The target was an acyl carrier protein from Actinomycetes: MSENPVVRDVDTVNESEVFDGIVSMLAEMLAEFDVDPSEIGRDTEFHDDLEMESIDLVALSGLLRERWGDQVNFAQFIAGMELEQIMHVTVGQLVRFVVDSVNNPSPGGEDQP

The starting antibody Fv, numbered sequentially along each chain, was: VH: EVQLVQSGAEVKKPGASVKVSCKASGYTFTLSTTYWVRQAPGQGLEWIGEIDPFDGYTNFNEKFKSRATLTVDTSTSTAYLELSSLRSEDTAVYYCARGKHFDYWGQGTLVTVSS VL: DIQMTQSPSSLSASVGDRVTITCKASQNISNSLAWFQQKPGKAPKGLIYSGTKLQSGVPSRFSGSGSGTDFTLTISSLQPEDFATYYCQQRRSGLITFGQGTKVEIK

This is the structural model for those sequences.
Amino acid sequence: MSENPVVRDVDTVNESEVFDGIVSMLAEMLAEFDVDPSEIGRDTEFHDDLEMESIDLVALSGLLRERWGDQVNFAQFIAGMELEQIMHVTVGQLVRFVVDSVNNPSPGGEDQP
Amino acid sequence: EVQLVQSGAEVKKPGASVKVSCKASGYTFTLSTTYWVRQAPGQGLEWIGEIDPFDGYTNFNEKFKSRATLTVDTSTSTAYLELSSLRSEDTAVYYCARGKHFDYWGQGTLVTVSS
Amino acid sequence: DIQMTQSPSSLSASVGDRVTITCKASQNISNSLAWFQQKPGKAPKGLIYSGTKLQSGVPSRFSGSGSGTDFTLTISSLQPEDFATYYCQQRRSGLITFGQGTKVEIK
């Protein structure tokens, strides 16, 4: 058993790699639907553009934690939003949330409003 | 009703800066990205950049990146464009717009840069 | 950078004519294409987004078609209020570029 040392910063990510990872997750989740992964951008809305429902968001939240760790809590991310904001969440907003969660973990960041 | 009301016309000399305001009403300001577009007299539309008031994210046309600053004041639902090191070719009408489909636009702000 | 070229740069047509305006992207933009209308002295107004989807309140005589690199705006029966300049816009990868515009004049 070995840990993978990093050249510079331990356990950090950038927006580009997180975006690509999330697009890959969405492509796999939506493979049976008529959704072209190349059309997914940072302004893509999960609800209106990808037609994702609550069960899809639960699945996505699991993939995020599996890939980037338990500090990435999608449920906490949307719990701080008004209902109208939840309906307009974009891929770009999620990417930035994941980057922040991985790069700036906080002991108090997992509570809910 | 959704409205975007911009500040008044400006006359500037080359090398100066200008700050254009865009006050939003009729929608929850943090739900929609604010876009900035300009149009030189008799010319087409040119995208400058965008700011997401939710988290402060900005993205710029490379042409303007070194001279443009986008900010928001969520307490007044107001977006700002500041363009520095003005040149005569920056003479244009500057528009703000909201939402990824550009569904609402401000009335425009004429900025004239002349010696 | 993705360049957008509109054709024609201007046209004259009569009320009731079918008008088509084309927009060509320098590379594949999938369906990340919008159409705007601008009347003199006014801000632009959105017509079509995602290549084919009609904005709310836009008359059904307007339609968009195409994908990839070649896109068309069609006005099925030109009305007096439709003479304006029309712009296409791409937003692939979050960068936004407008076409140079097509001026539609009514005879």

Nothing was measured in the laboratory, and every structure and effect described here was a computed prediction.

The first mutant combined VH Phe54→Trp, VH Lys100→Arg and VL Arg92→Ile. VH Phe54 had rested against target Met81 and Gln93, and VL Arg92 had grazed target Ser38. VH Lys100 had hydrogen-bonded to the backbone of target Asp43 and formed salt bridges with Glu45 and Asp49. Relative to the running best, then the starting design, the mutant was predicted to bind far worse. No reliable complex emerged, so the loss could not be traced to one substitution.

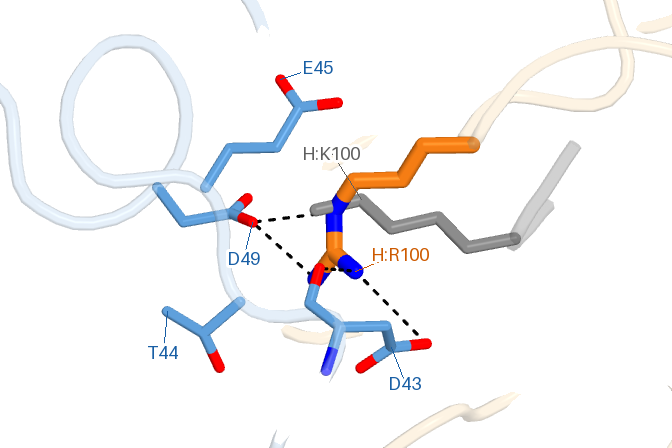
VH Lys100→Arg, with the old side chain in gray, the new one in orange, and target Asp43, Thr44, Glu45 and Asp49 in blue. These views use one predicted model apiece and draw its polar contacts as dashes; the discussion ignores those that don't recur across predictions.

VH Leu31→Arg replaced a CDR-H1 side chain that lay against target Glu84 and Gln85. The modelled grip on the target was much looser than before, and no dependable pose was found. Despite the nearby glutamate, the site may have had no room for a long, charged side chain.

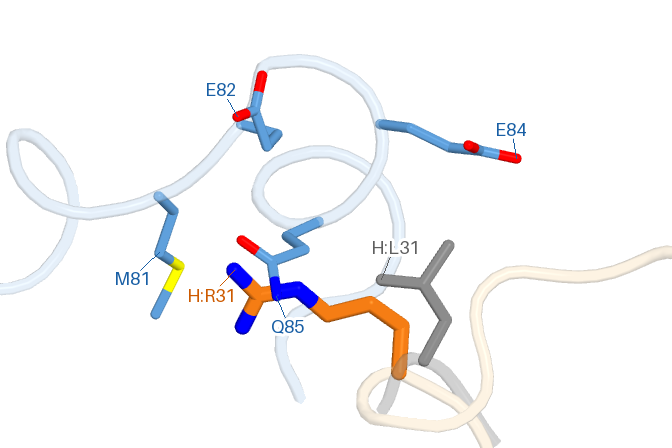
VH Leu31→Arg, overlaid on the earlier pose, near target Glu84 and Gln85.

VH Leu31→Thr and VH Lys100→Arg together altered the contacts with target Glu84 and Gln85 and with the acidic patch around Asp43. Binding was expected to be essentially untouched, and neither substitution was kept. VH Thr31 preserved the leucine's contacts and added target His88, while VH Arg100 bridged to target Asp43 and Asp49 instead of Glu45 and Asp49. These exchanges seemed roughly even.

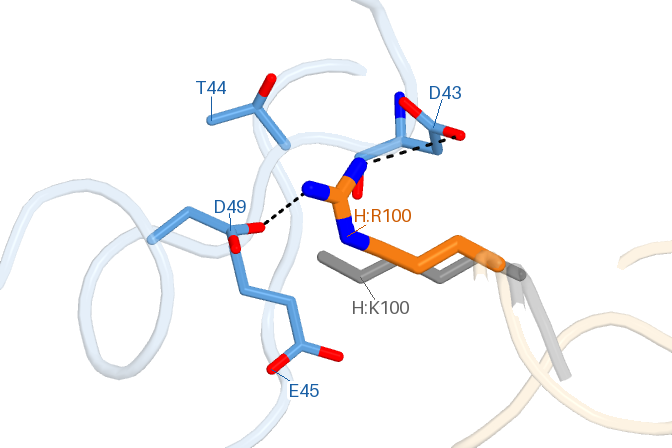
VH Lys100→Arg among target Asp43, Glu45 and Asp49.

VH Phe54→Thr removed the ring beside target Met81 and Gln93, while VL Ser30→Lys replaced a hydrogen-bond partner of target Glu39. Predicted binding deteriorated sharply versus the running best. The binder could not be placed with confidence. Lost aromatic packing was a plausible cause, though the lysine may have contributed.

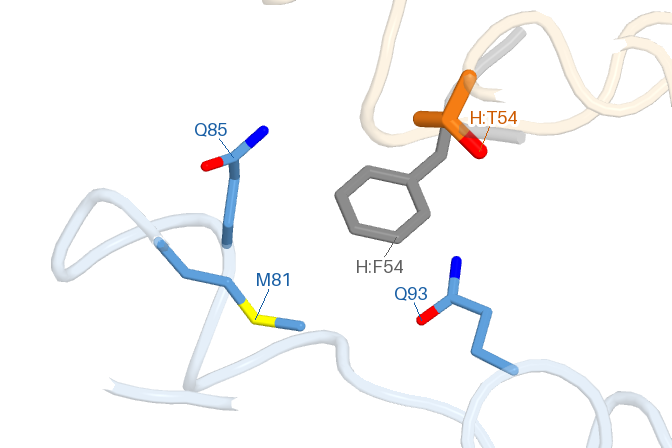
VH Phe54→Thr, overlaid on the earlier pose, with target Met81, Gln85 and Gln93.

VL Arg91→Gln neutralized a CDR-L3 residue that had formed a salt bridge with target Asp43. This mutant was computed to bind much less tightly than the running best and had no trustworthy pose. Glutamine can donate hydrogen bonds but carries no charge, which suggested that the ion pair mattered.

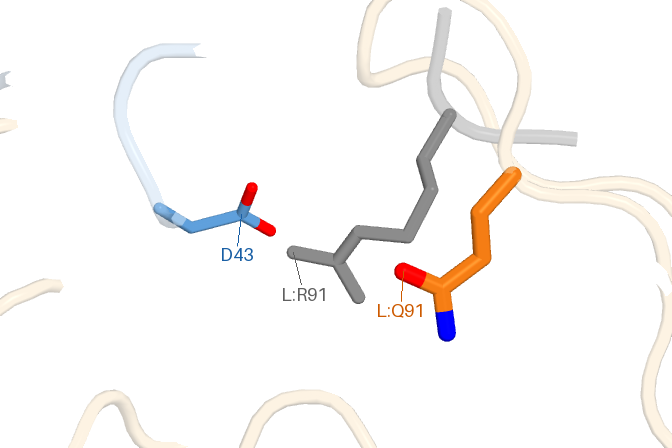
VL Arg91→Gln beside target Asp43.

VH Asp52→Leu, VH Asp55→Glu and VL Arg91→Glu came together. Both VH aspartates had paired with target Arg96, VH Asp52 had also hydrogen-bonded to target Gln93, and VL Arg91 had paired with target Asp43. The substitutions rendered the Fv a far weaker binder in the prediction, with no clear docking geometry. Removing one acid from target Arg96 and setting another opposite Asp43 probably spoiled the charge matching, though the effects were not separable.

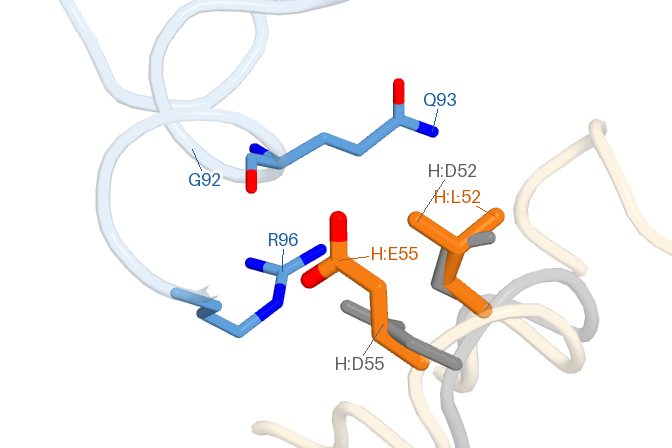
VH Asp52→Leu and Asp55→Glu, overlaid on the earlier pose, near target Gln93 and Arg96.

VH Phe54→Leu changed only the CDR-H2 ring that touched target Met81 and Gln93. Against the running best, it was predicted to bind far worse, and its placement was uncertain. Because leucine is also hydrophobic, the site appeared to need the size or flat face of an aromatic ring.

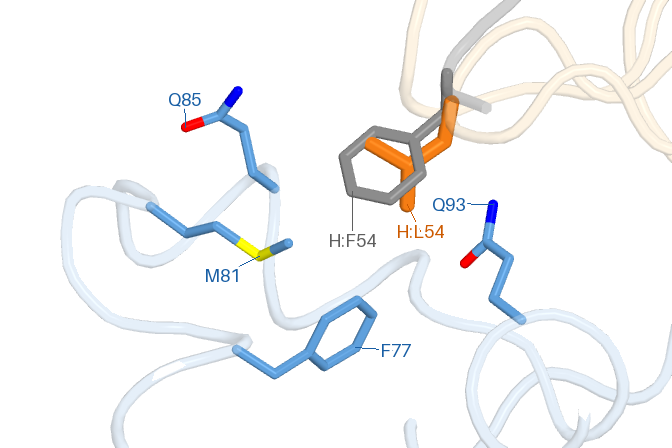
VH Phe54→Leu with target Phe77, Met81, Gln85 and Gln93.

VH Asp52→Thr, VH Lys100→Asn and VL Asn31→Glu replaced, respectively, the partners of target Gln93 and Arg96, of the acidic patch, and of Glu39. The computed hold on the target was far looser than before. No credible complex was obtained. Two charge pairings had been removed and a glutamate introduced near target Glu39, and any of these could have been responsible.

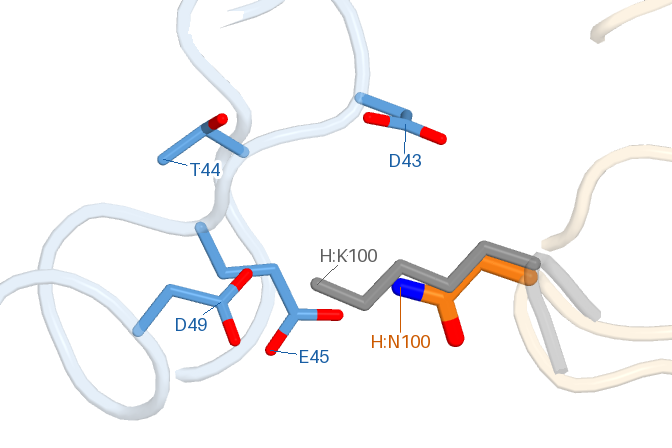
VH Lys100→Asn, overlaid on the earlier pose, near target Asp43, Glu45 and Asp49.

VH Tyr57→Asn shortened a CDR-H2 residue that leaned on target Arg96. With this substitution, binding was expected to be severely compromised, and the pose became unreliable. Asparagine probably could not replace the broad surface that tyrosine offered the arginine.

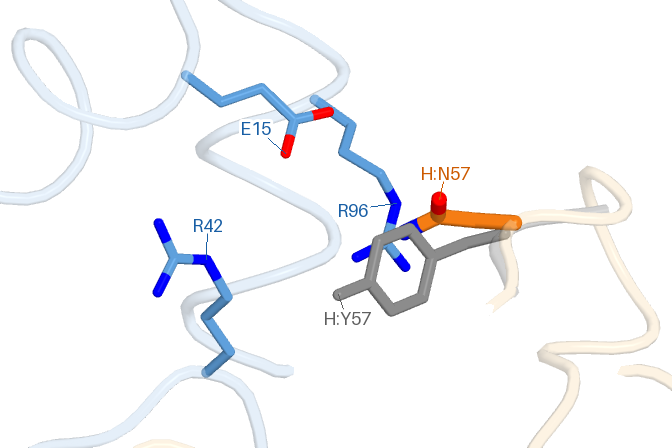
VH Tyr57→Asn, overlaid on the earlier pose, with target Glu15, Arg42 and Arg96.

VH Leu31→Ile and VH Phe54→Arg altered the packing against target Glu84 and Gln85 and against Met81 and Gln93. Modelled binding fell steeply versus the running best, leaving no interpretable contacts. Putting a charge in place of the ring seemed the likelier cause, although the pair did not isolate it.

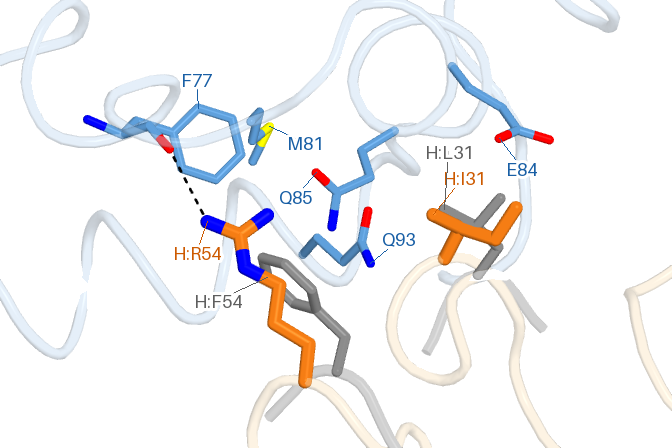
VH Leu31→Ile and Phe54→Arg near target Met81, Glu84, Gln85 and Gln93.

VH Lys100→Asn, made alone, removed the CDR-H3 charge that faced target Asp43, Glu45 and Asp49. The mutant was predicted to bind much less tightly than the running best and could not be reliably positioned. The acidic patch apparently required a long, positively charged side chain.

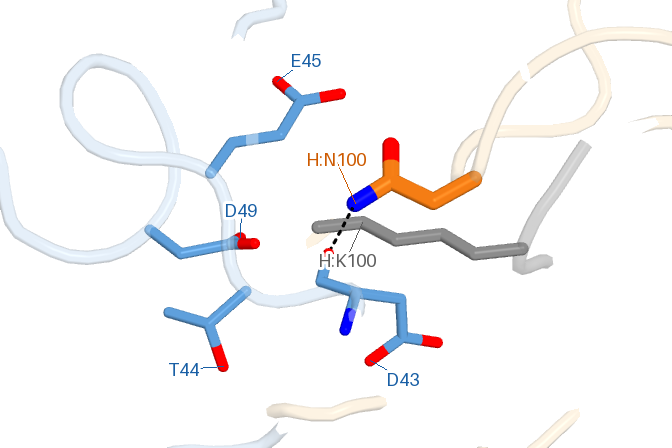
VH Lys100→Asn with target Asp43, Thr44, Glu45 and Asp49.

VH Leu31→Thr was next paired with VH Phe54→Trp, at the positions touching target Glu84 and Gln85, and Met81 and Gln93. The pair made the Fv a stronger predicted binder, and this mutant became the running best. VH Thr31 again added target His88, VH Trp54 lay against target Met81 and Gln85, and the backbone of VH Thr30 gained a hydrogen bond to target Gln85. The larger ring and smaller threonine may have seated the two loops better, but neither could be credited alone.

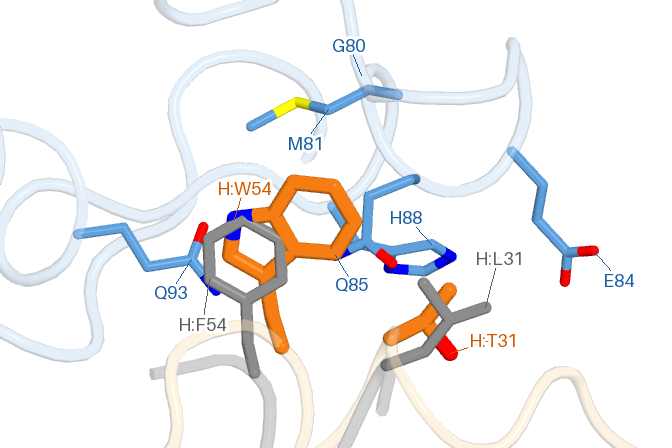
VH Leu31→Thr and Phe54→Trp with target Met81, Glu84, Gln85 and His88.

On that background came VH Thr33→Phe, VH Lys100→Arg and VL Arg92→Ile. VH Thr33 had made no lasting contact, VH Lys100 had engaged target Asp43 and Asp49, and VL Arg92 had hydrogen-bonded to the backbone of target Ser38. Relative to the running best, the mutant was predicted to bind better, and all three substitutions were carried forward.

VH Phe33 now pressed on target Asp43, and VL Ile92 on target Ser38. VH Arg100 formed a salt bridge with target Asp43 and hydrogen bonds to Thr44 and the Glu39 backbone. Elsewhere, VH Thr28 met target Glu84 and VH Tyr35 hydrogen-bonded to target Asp43, although the like charge of VH Glu50 also came close to that aspartate. Fuller enclosure of target Asp43 probably explained the gain. This design contained all three substitutions of the first mutant, so their effect evidently depended on VH Thr31, VH Phe33 or both.

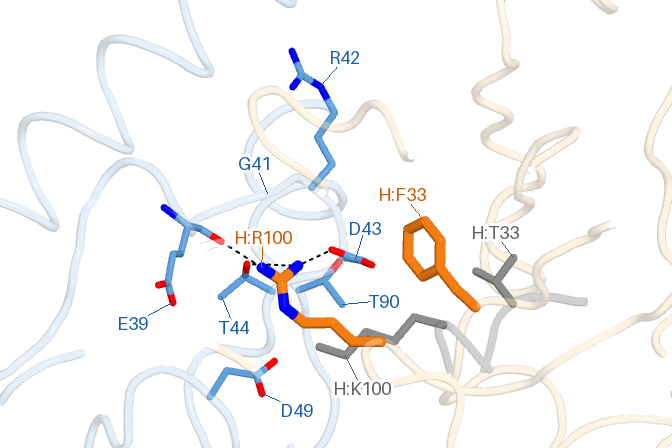
VH Thr33→Phe and Lys100→Arg with target Glu39, Asp43, Thr44 and Asp49.

VH Trp54→Val shrank a side chain that now spanned target Met81, Gln85 and Gln93. The predicted grip was much looser than before. Valine reached only target Gln93, and contacts from VH Thr28, VH Thr30 and VL Ser30 to target Glu84, Gln85 and Ser38, respectively, disappeared. New contacts from VH Arg100 to target Asp49 and from VL Ser30 to target Asp36 did not compensate. The ring seemed to support the neighbouring CDR-H1 contacts as well as making its own.

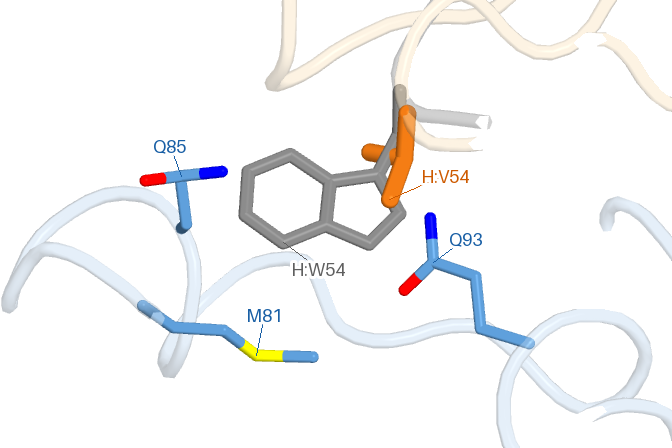
VH Trp54→Val with target Met81, Gln85 and Gln93.

VH Tyr57→Arg and VL Ser50→Asn replaced a ring lying against target Arg42 and Arg96 and a CDR-L2 serine hydrogen-bonded to target Glu39. Binding was expected to be badly impaired, and no convincing pose resulted. An arginine beside two target arginines would plausibly be repelled, though the VL substitution could not be excluded.

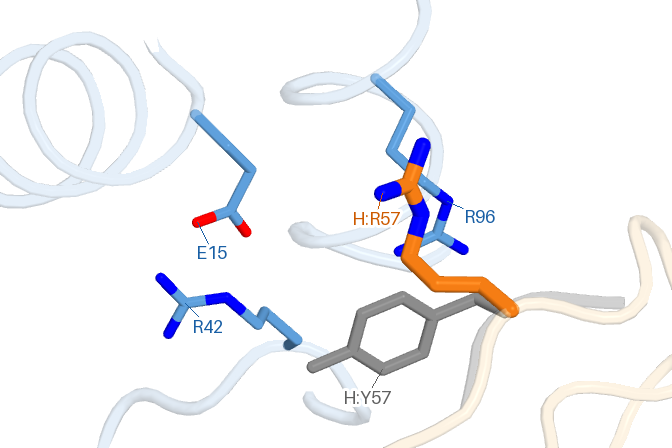
VH Tyr57→Arg, overlaid on the earlier pose, near target Arg42 and Arg96.

VH Ser32→Lys lengthened a CDR-H1 residue that had no persistent contact with the target. Computed binding improved over the running best, and the substitution was retained. The lysine formed a salt bridge with target Glu45, and VH His101 gained a hydrogen bond to target Asp49, while VH Thr28 stopped packing against target Glu84. The benefit probably came from engaging two acids that VH Arg100 had left unpaired.

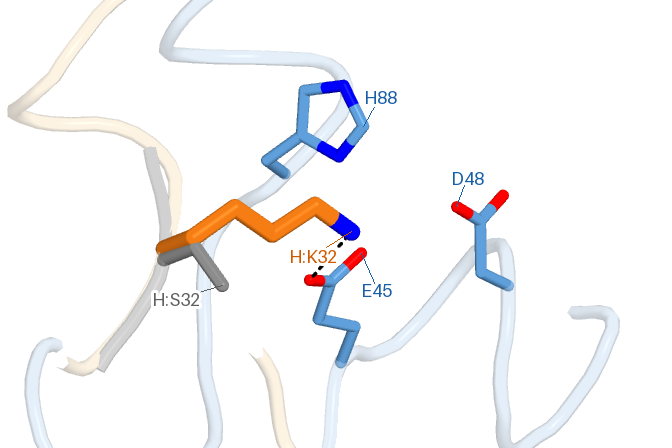
VH Ser32→Lys with target Glu45, Asp48 and His88.

VH Thr31→Ile, VL Asn31→Lys and VL Gly51→Ala were introduced together. VH Thr31 had touched target Glu84, Gln85 and His88, the VL Asn31 backbone had hydrogen-bonded to target Glu39, and VL Gly51 had no regular partner. The mutant was predicted to bind about as tightly as the running best and was not adopted. Those contacts all survived, VL Lys31 added a salt bridge to target Asp34, and VL Ala51 remained uninvolved. The extra ion pair brought no evident gain, which the contacts did not explain.

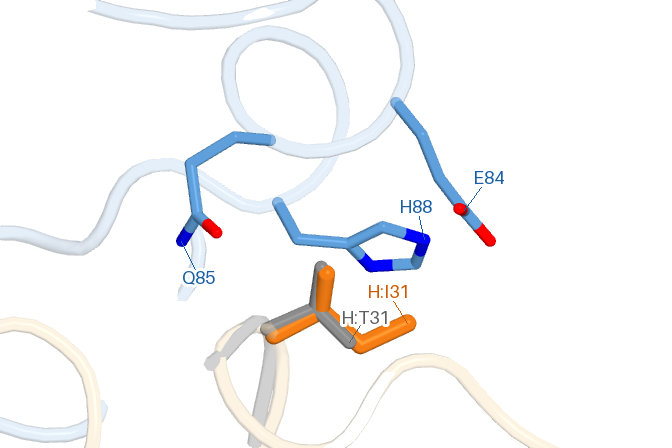
VH Thr31→Ile with target Glu84, Gln85 and His88.

VH Thr30→Ser, VH Trp54→Val and VL Asn31→Tyr changed a hydrogen-bond partner of target Gln85, the ring over Met81, Gln85 and Gln93, and the residue whose backbone met Glu39. They left the Fv far less able to bind in the model. VH Ser30 only brushed target Gln85, VH Val54 reached only target Gln93, and VL Tyr31 skimmed target Asp36 without bonding to Glu39. VH Thr31 also lost target Gln85. The valine, already damaging alone, could have accounted for much of the decline.

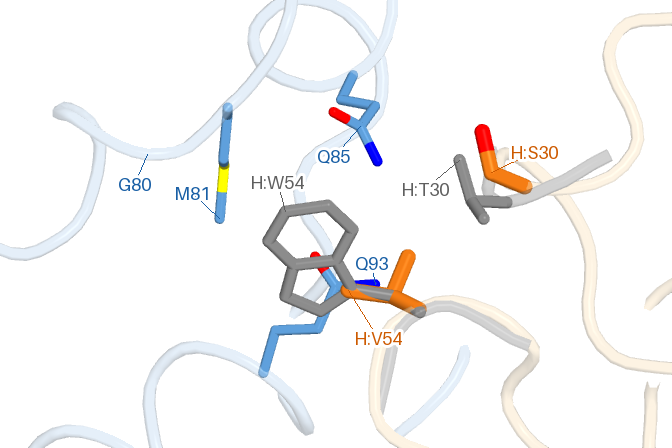
VH Thr30→Ser and Trp54→Val with target Met81, Gln85 and Gln93.

The best design overall carried VH Leu31→Thr, Ser32→Lys, Thr33→Phe, Phe54→Trp and Lys100→Arg, together with VL Arg92→Ile. It had a confidently modelled interface and was predicted to bind far better than the starting design.

Its sequence was: VH: EVQLVQSGAEVKKPGASVKVSCKASGYTFTTKFTYWVRQAPGQGLEWIGEIDPWDGYTNFNEKFKSRATLTVDTSTSTAYLELSSLRSEDTAVYYCARGRHFDYWGQGTLVTVSS VL: DIQMTQSPSSLSASVGDRVTITCKASQNISNSLAWFQQKPGKAPKGLIYSGTKLQSGVPSRFSGSGSGTDFTLTISSLQPEDFATYYCQQRISGLITFGQGTKVEIK

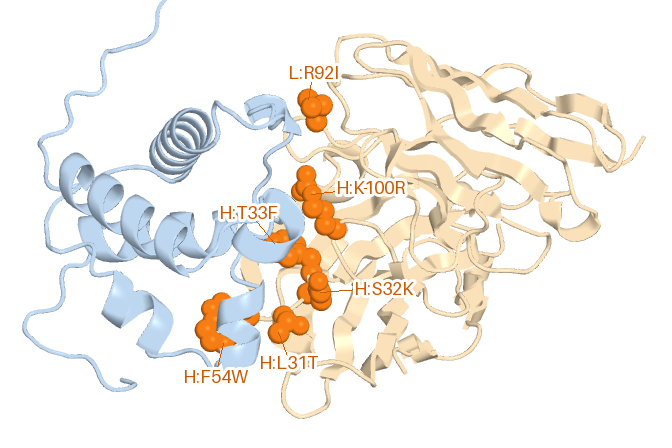
The final complex, with the target in pale blue, the binder in pale orange and the side chains that differ from the start as orange spheres.

Taken together, the predictions favored a binder that met the target's acidic patch with long, positive side chains: VL Arg91 and VH Arg100 at target Asp43, and VH Lys32 at target Glu45. In the best design, VH Phe33 and Tyr35 further enclosed target Asp43. Target Arg96 was matched by the opposite charge, from VH Asp52 and Asp55, and by the ring of VH Tyr57, although the aspartates were only ever changed alongside other residues. The surface around target Met81, Gln85 and Gln93 favored an aromatic residue at VH 54, with VH Thr30 supplying hydrogen bonds and an uncharged threonine, isoleucine or leucine at VH 31.

The predictions disfavored removing the charge at VL 91 or VH 100, losing the ring at VH 54 or VH 57, and placing arginine at VH 31. Added positive charge was not a general remedy on this acidic target. It clearly helped predicted binding only at VH 32, where a previously idle position could reach an unpaired carboxylate.